# Fitting a minibinder to a DUF4288 domain protein

A binder at this site has to cover greasy side chains while satisfying the polar groups around them. The target, a DUF4288 domain-containing protein from Xanthomonas bonasiae, presents aromatic and aliphatic residues alongside charged ones, strand backbone and a proline-rich loop. Burying hydrocarbon is generally favorable, but burying a polar group without a partner is costly.

Target sequence: MRWYAIRTVYAFGTKDDGTNVFEERIVAFEANDQDEAFAKAHKESVTYAADLNLEAHPDQVSYEQDGNALTDGYELWSKLFESRLELNEFYESLYVSYEYHPDPRPSS

The starting binder has 79 residues and three helices: SRKDTPEEIAIKNAIKNEIYPAAIIYLNILIEEAEREGDEERVRKLKFIRKKLMLAVELNYDSFMKIYRGLMEMVKELQ

Every structure here is a prediction, and every statement about binding is inferred from those structures, with nothing measured. Each design is compared with the reference, meaning the best design so far, which is initially the starting binder.

## The strand and the hydrophobic patch

The first design carries N60S, in the binder's loop between helices 2 and 3, and it is expected to help. Asn60 makes two hydrogen bonds to the backbone of target Thr14 and rests against target Thr14, Lys15 and Asp16. Serine keeps both bonds and gives up only the packing on Thr14, while binder Ser63 gains a further hydrogen bond to that threonine. The shorter side chain may let the loop settle better along the strand. This design becomes the reference.

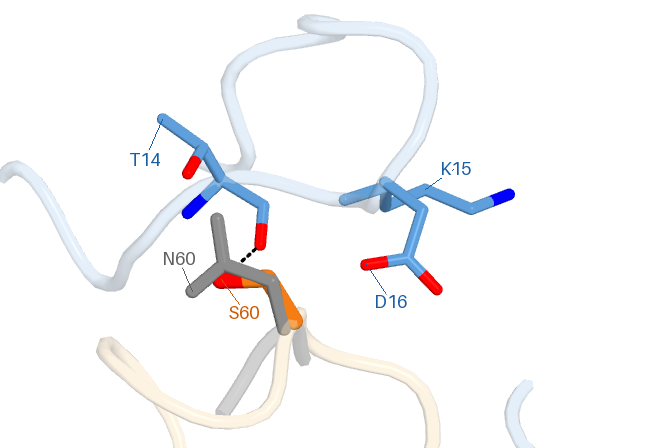
N60S beside target Thr14, Lys15 and Asp16, with the old side chain in gray, the new one in orange and target residues in blue. These views use one predicted model apiece and draw its polar contacts as dashes; a bond that most other predictions lack is treated as absent in the text.

A56I, in helix 2, is predicted to be very harmful. Binder Ala56 sits against target Phe12, and with isoleucine there the complex cannot be modelled with confidence. More hydrocarbon beside an aromatic ring sounds attractive, but the space probably fits a methyl group and little more. Alanine stays.

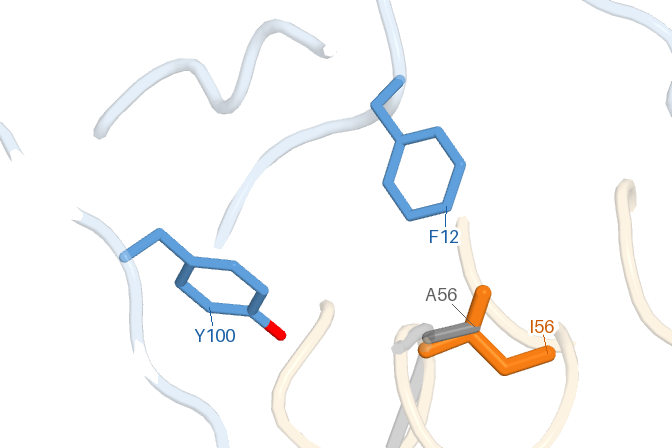
A56I with target Phe12 and Tyr100.

For K66L, in helix 3, the predicted effect is strongly negative, and no reliable binding arrangement emerges. Binder Lys66 hydrogen bonds to target Asn53 through its backbone, which leucine also has, so the contacts do not explain the loss. The reference keeps its lysine.

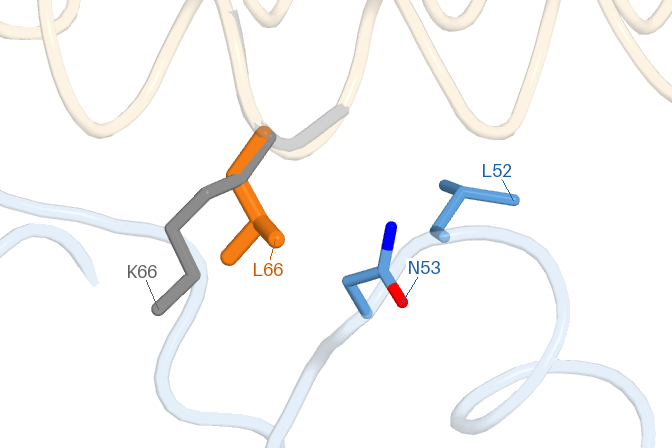
K66L laid onto the reference's pose, near target Leu52 and Asn53.

L55Q is expected to hurt badly. In helix 2, binder Leu55 lies on target Phe12 and makes a backbone hydrogen bond to target Tyr100. The glutamine version has no dependable placement on the target. A likely reason is that an amide covers the ring poorly and needs polar partners of its own. Leucine is retained.

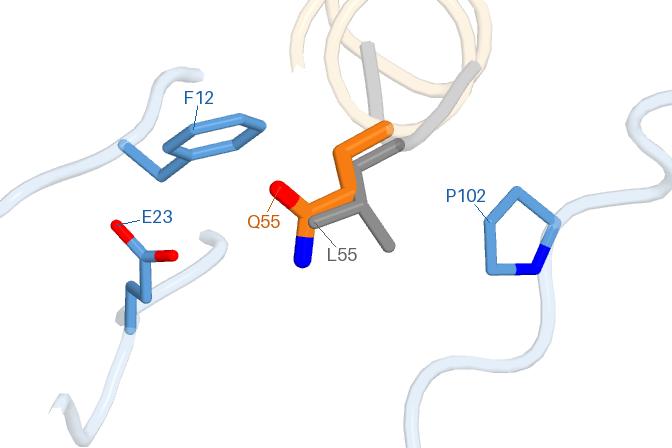
L55Q superimposed on the reference's pose, with target Phe12, Glu23 and Pro102.

The next design pairs I24V in helix 1 with I67L in helix 3, and the predicted effect is large and negative. Binder Ile24 only grazes target Pro106, and valine makes no lasting contact. Leu67 touches the same target residues as Ile67, namely Phe12, Leu52 and Leu54, but binder Ala56 loses its contact with Phe12. The altered branching may disturb the fit, although the two substitutions cannot be judged separately. Neither is kept.

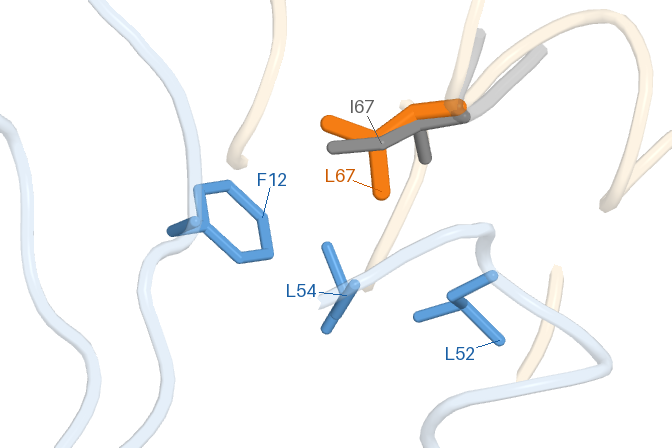
I67L among target Phe12, Leu52 and Leu54.

## Helix 3 and outlying positions on helix 1

Y20L together with L71M is predicted to be harmless, though no improvement. In helix 1, binder Tyr20 packs on target Pro104 and hydrogen bonds to its backbone, and leucine does neither. In helix 3, Met71 keeps Leu71's contact with target Leu52 and also reaches target Asp51. Elsewhere, binder Phe48 picks up target Leu52, while binder Ala56 leaves target Phe12 and binder Glu58 loses a hydrogen bond to target Asp103. Gains and losses may cancel, and the reference stands.

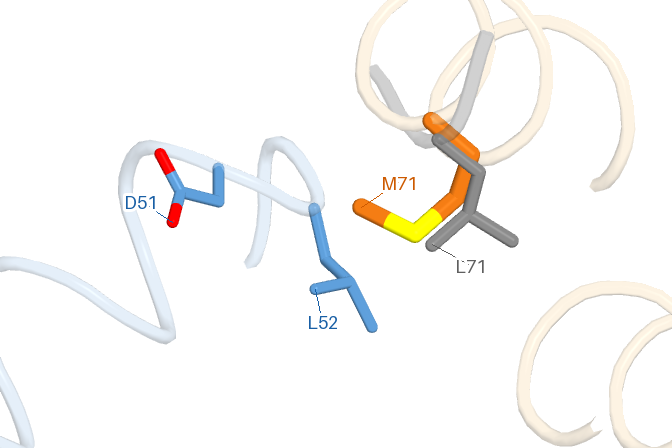
L71M next to target Asp51 and Leu52.

L71Q alone is predicted to do serious harm. Binder Leu71 forms a leucine-to-leucine contact with target Leu52, and the glutamine design yields no trustworthy complex. Glutamine is about as long as methionine, which is tolerated in the preceding pair, so polarity is a likelier problem than length. Leu71 remains.

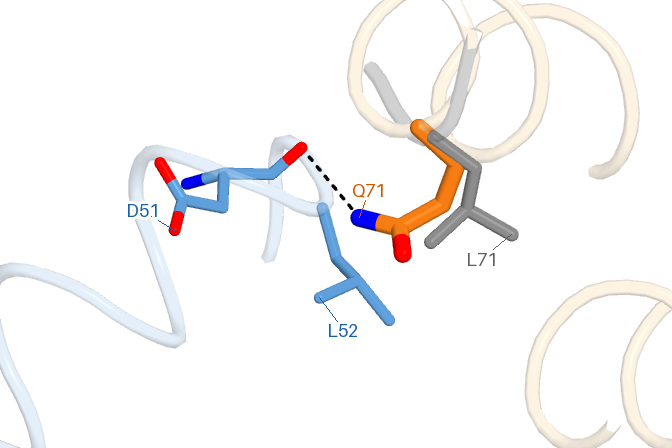
L71Q beside target Asp51 and Leu52.

Combining I9E in helix 1 with K66E is expected to hurt severely, leaving the binder without a convincing placement. Binder Ile9 just brushes target Asp16, and binder Lys66 has its backbone bond to target Asn53. The pair makes the binder more negative against an acidic target, so repulsion is plausible. However, uncharged leucine at 66 also fares badly, so losing the lysine could be enough. Both substitutions are dropped.

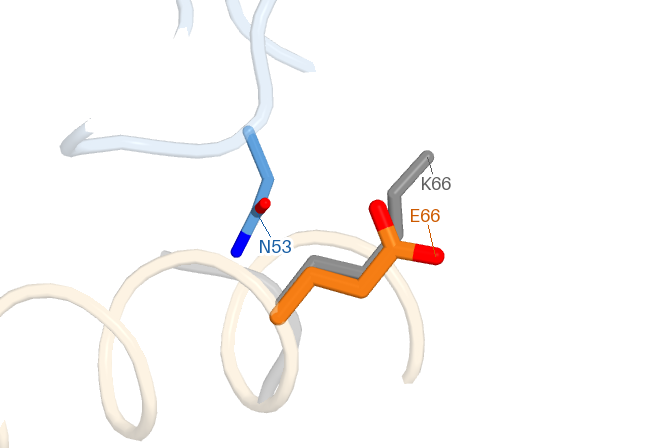
K66E laid onto the reference's pose, next to target Asn53.

With Y20H and L71F, the predicted effect is negative. Histidine loses the contacts that binder Tyr20 makes with target Pro104, and binder Glu58 again loses its bond to the backbone of target Asp103. Phe71 still touches target Leu52. Since similar losses are tolerated in the Y20L and L71M design, the rigid phenyl ring may be the poorer fit, but histidine could equally contribute. The reference is unchanged.

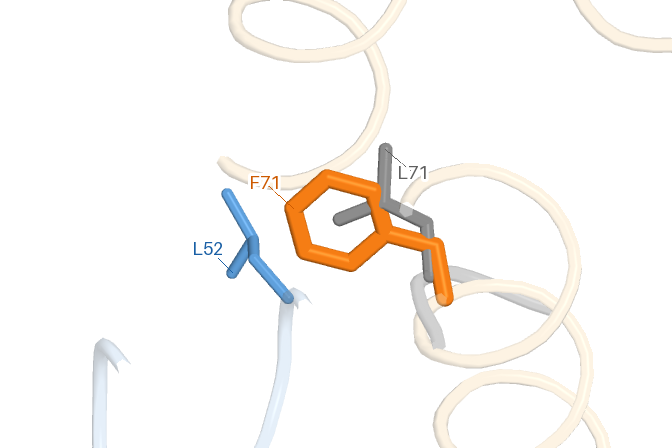
L71F against target Leu52.

## The proline-rich loop and the neighboring strand

P21D in helix 1, made along with E58G in helix 2, is predicted to be helpful. Binder Pro21 rests on target Pro106, whereas Asp21 forms a salt bridge with target Arg105. Binder Glu58 packs on target Tyr100 and Pro102 and hydrogen bonds to the backbone of Asp103. Glycine gives up that packing and bonds to Asp103 backbone to backbone. Binder Asn17 also gains packing on target Arg105, and binder Leu59 on target Tyr100.

The new charge pair and a closer approach to the target loop are both plausible benefits, and neither substitution can be given the credit alone. Both pass into the new reference.

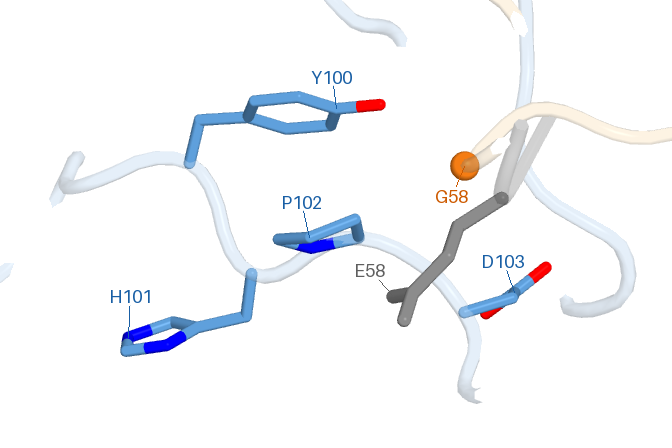
E58G alongside target Tyr100, His101, Pro102 and Asp103.

L59E is expected to hurt a great deal. From the binder's loop, Leu59 nestles among target Phe12, Gly13, Val21 and Tyr100. With glutamate, no credible complex is predicted. A carboxylate in this largely nonpolar spot would presumably shed its water without finding a compensating charge, so leucine stays.

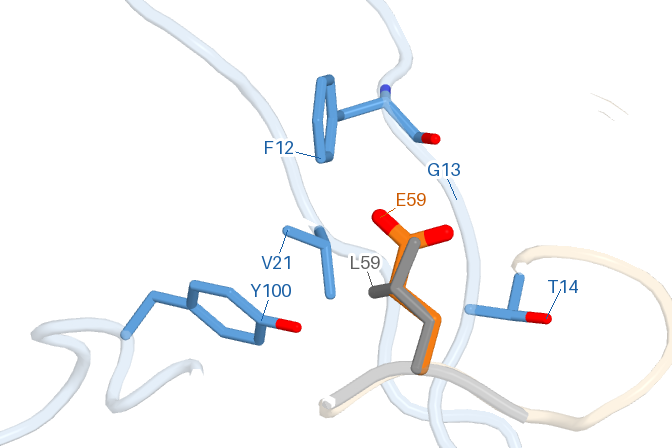
L59E among target Phe12, Gly13, Thr14, Val21 and Tyr100.

G58I is predicted to be highly harmful. Isoleucine packs on target Lys15 and Tyr100, but Gly58's backbone bond to target Asp103 disappears. Binder Asn17 and Asp21 also lose their hold on target Arg105. A branched side chain here may push the target loop away, undoing interactions as far off as helix 1. Glycine is kept.

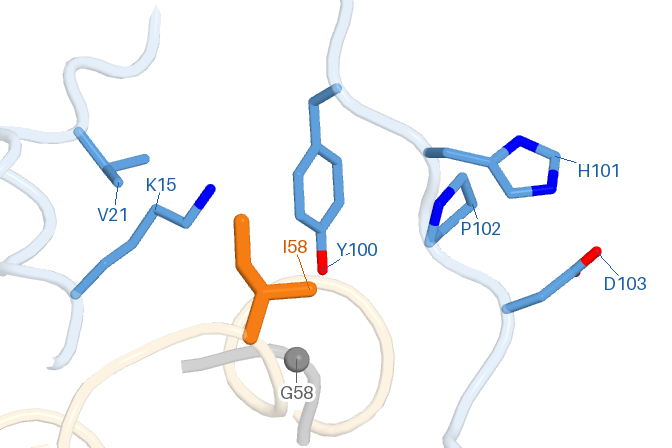
G58I with target Lys15, Val21 and the stretch from Tyr100 to Asp103.

N13Q, in helix 1, is predicted to be harmless and to bring no gain. Binder Asn13 hydrogen bonds to target Asp16, and glutamine does the same. The site appears to accept the extra methylene while the amide still reaches its partner. The reference retains asparagine.

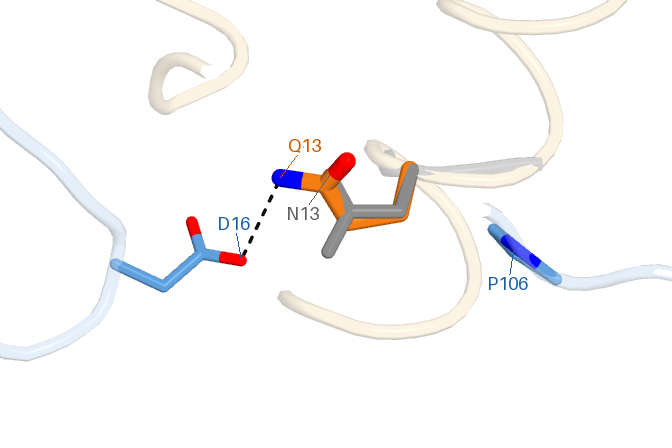
N13Q near target Asp16 and Pro106.

One helical turn along, N17Y is expected to help. Binder Asn17 hydrogen bonds to target Arg105 and touches Arg105 and Pro106. Tyrosine extends the packing to target Pro104 and hydrogen bonds to the backbone of target Asp103 instead. Binder Asn13 switches its bond from target Asp16 to the backbone of Pro104, while binder Leu59 and Ser60 lose contact with target Tyr100 and Asp16, respectively. Aromatic rings pack well against prolines, which may outweigh those losses. This design is now the reference.

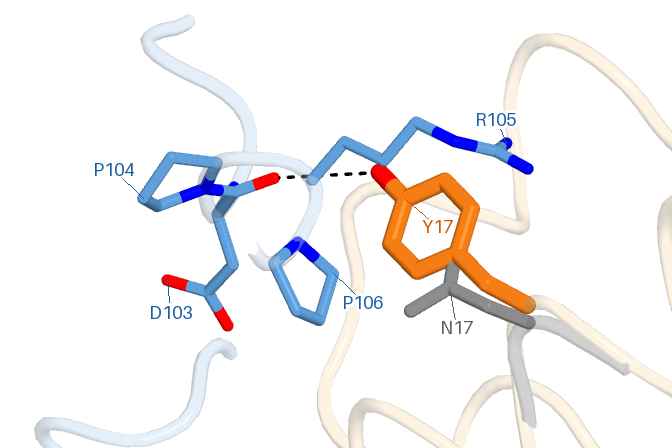
N17Y against target Asp103, Pro104, Arg105 and Pro106.

The predicted effect of Y17E is negative. Glutamate forms a salt bridge with target Arg105 and still touches Pro106, but it lacks the tyrosine's contact with Pro104 and its bond to Asp103. Binder Asn13 swings back to target Asp16. With binder Asp21 already pairing with the arginine, a second acid probably offers less than a ring spread across the loop. Tyr17 stays.

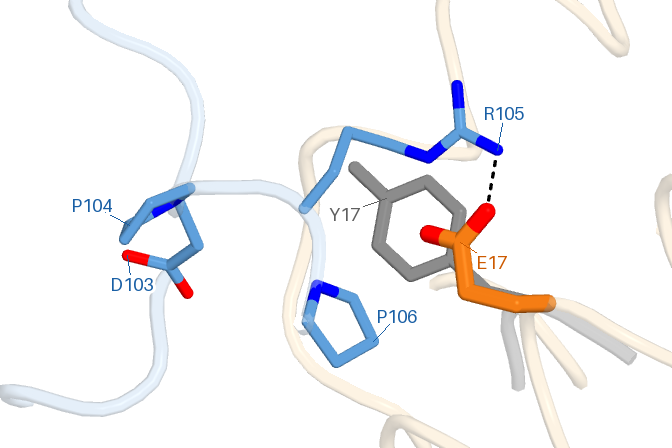
Y17E with the target loop from Asp103 to Pro106.

S60Q is predicted to be harmful. Glutamine keeps the backbone-to-backbone bond with target Thr14 and adds packing on Thr14 and Asp16, but Ser60's side-chain bond to that backbone gives way to one with the threonine side chain. Binder Gly58 trades its bond to target Asp103 for one to Tyr100, and binder Asn13 leaves target Pro104 and Pro106 for Asp16. Of serine, asparagine and glutamine, the smallest does best, suggesting that extra bulk shifts the surrounding fit. Serine is retained.

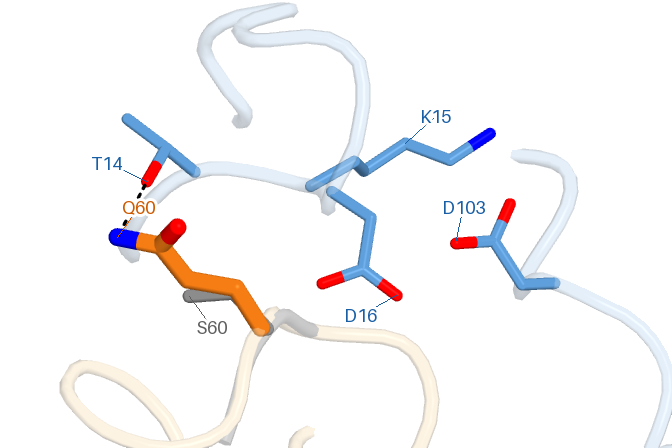
S60Q near target Thr14, Lys15, Asp16 and Asp103.

## The polar borders of the site

K52V in helix 2, combined with I67M, is expected to hurt substantially. Although close to the like charge of target Arg25, binder Lys52 forms a salt bridge with target Glu23, hydrogen bonds to Tyr48 and packs on Tyr48 and Leu52. Valine only touches target Phe12 and Leu52. Met67 keeps Ile67's contact with target Phe12 but loses Leu52 and Leu54. Binder Ala56 also leaves Phe12, and binder Asn13 moves from the proline-rich loop to target Asp16. Either the lost polar bonds or the thinner packing could be responsible, and neither substitution is kept.

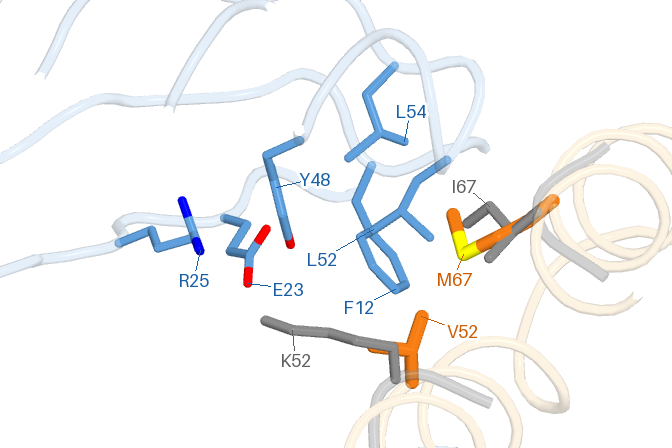
K52V and I67M with target Phe12, Glu23, Arg25, Tyr48, Leu52 and Leu54.

I9K is predicted to be harmless, with no clear benefit. Binder Ile9 packs on target Asp16, whereas lysine hydrogen bonds to that residue's backbone without forming a salt bridge. Binder Ser60 regains contact with Asp16, and binder Asn13 loses target Pro106. These look like minor exchanges at the edge of the site, and isoleucine stays.

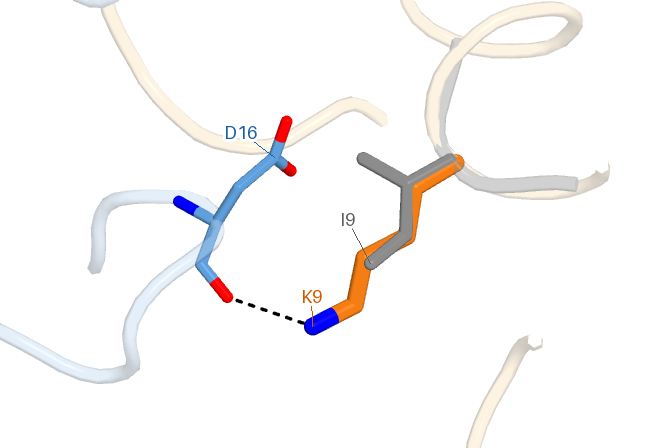
I9K beside target Asp16.

## What the target asks of a binder

The best design is the one reached with N17Y, which also carries N60S, P21D and E58G. Its interface is modelled with confidence, and it is predicted to bind far better than the starting binder.

Its sequence is: SRKDTPEEIAIKNAIKYEIYDAAIIYLNILIEEAEREGDEERVRKLKFIRKKLMLAVGLSYDSFMKIYRGLMEMVKELQ

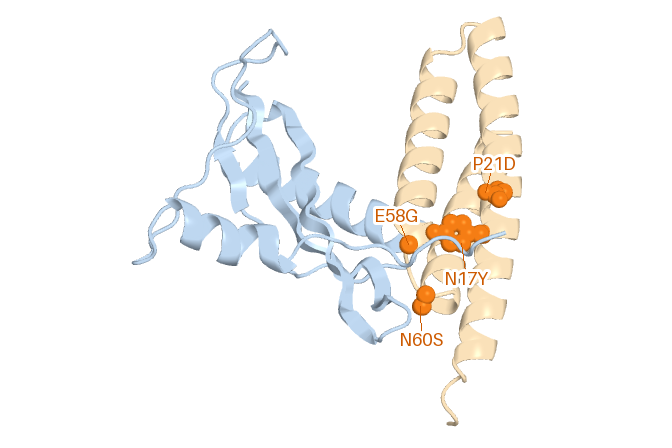
The whole final complex, with the target in pale blue, the binder in pale orange and the side chains that differ from the start as orange spheres.

The predictions favor a closely fitted hydrophobic center. Binder Leu55, Ala56, Leu59 and Ile67 surround target Phe12, while Ile67 and Leu71 cover target Leu52. Polar replacements at 55, 59 and 71 are strongly disfavored, as is isoleucine at 56. Ile67 and Lys52, the latter paired with target Glu23, seem worth keeping, although their replacements appear only in double substitutions. Lys66 is also favored, for reasons its contacts leave unclear.

Where the binder meets target backbone, the predictions favor small residues: serine at 60 against Thr14, and glycine at 58 against Asp103. Along the target's proline-rich loop they favor tyrosine at 17, with aspartate at 21 facing Arg105, though Asp21 and Gly58 are supported jointly. Positions 9 and 13 tolerate the lysine and glutamine tried there. The main things to avoid are polar groups in the hydrophobic center, bulk at the close approaches, and giving up the ring at 17 for another salt bridge.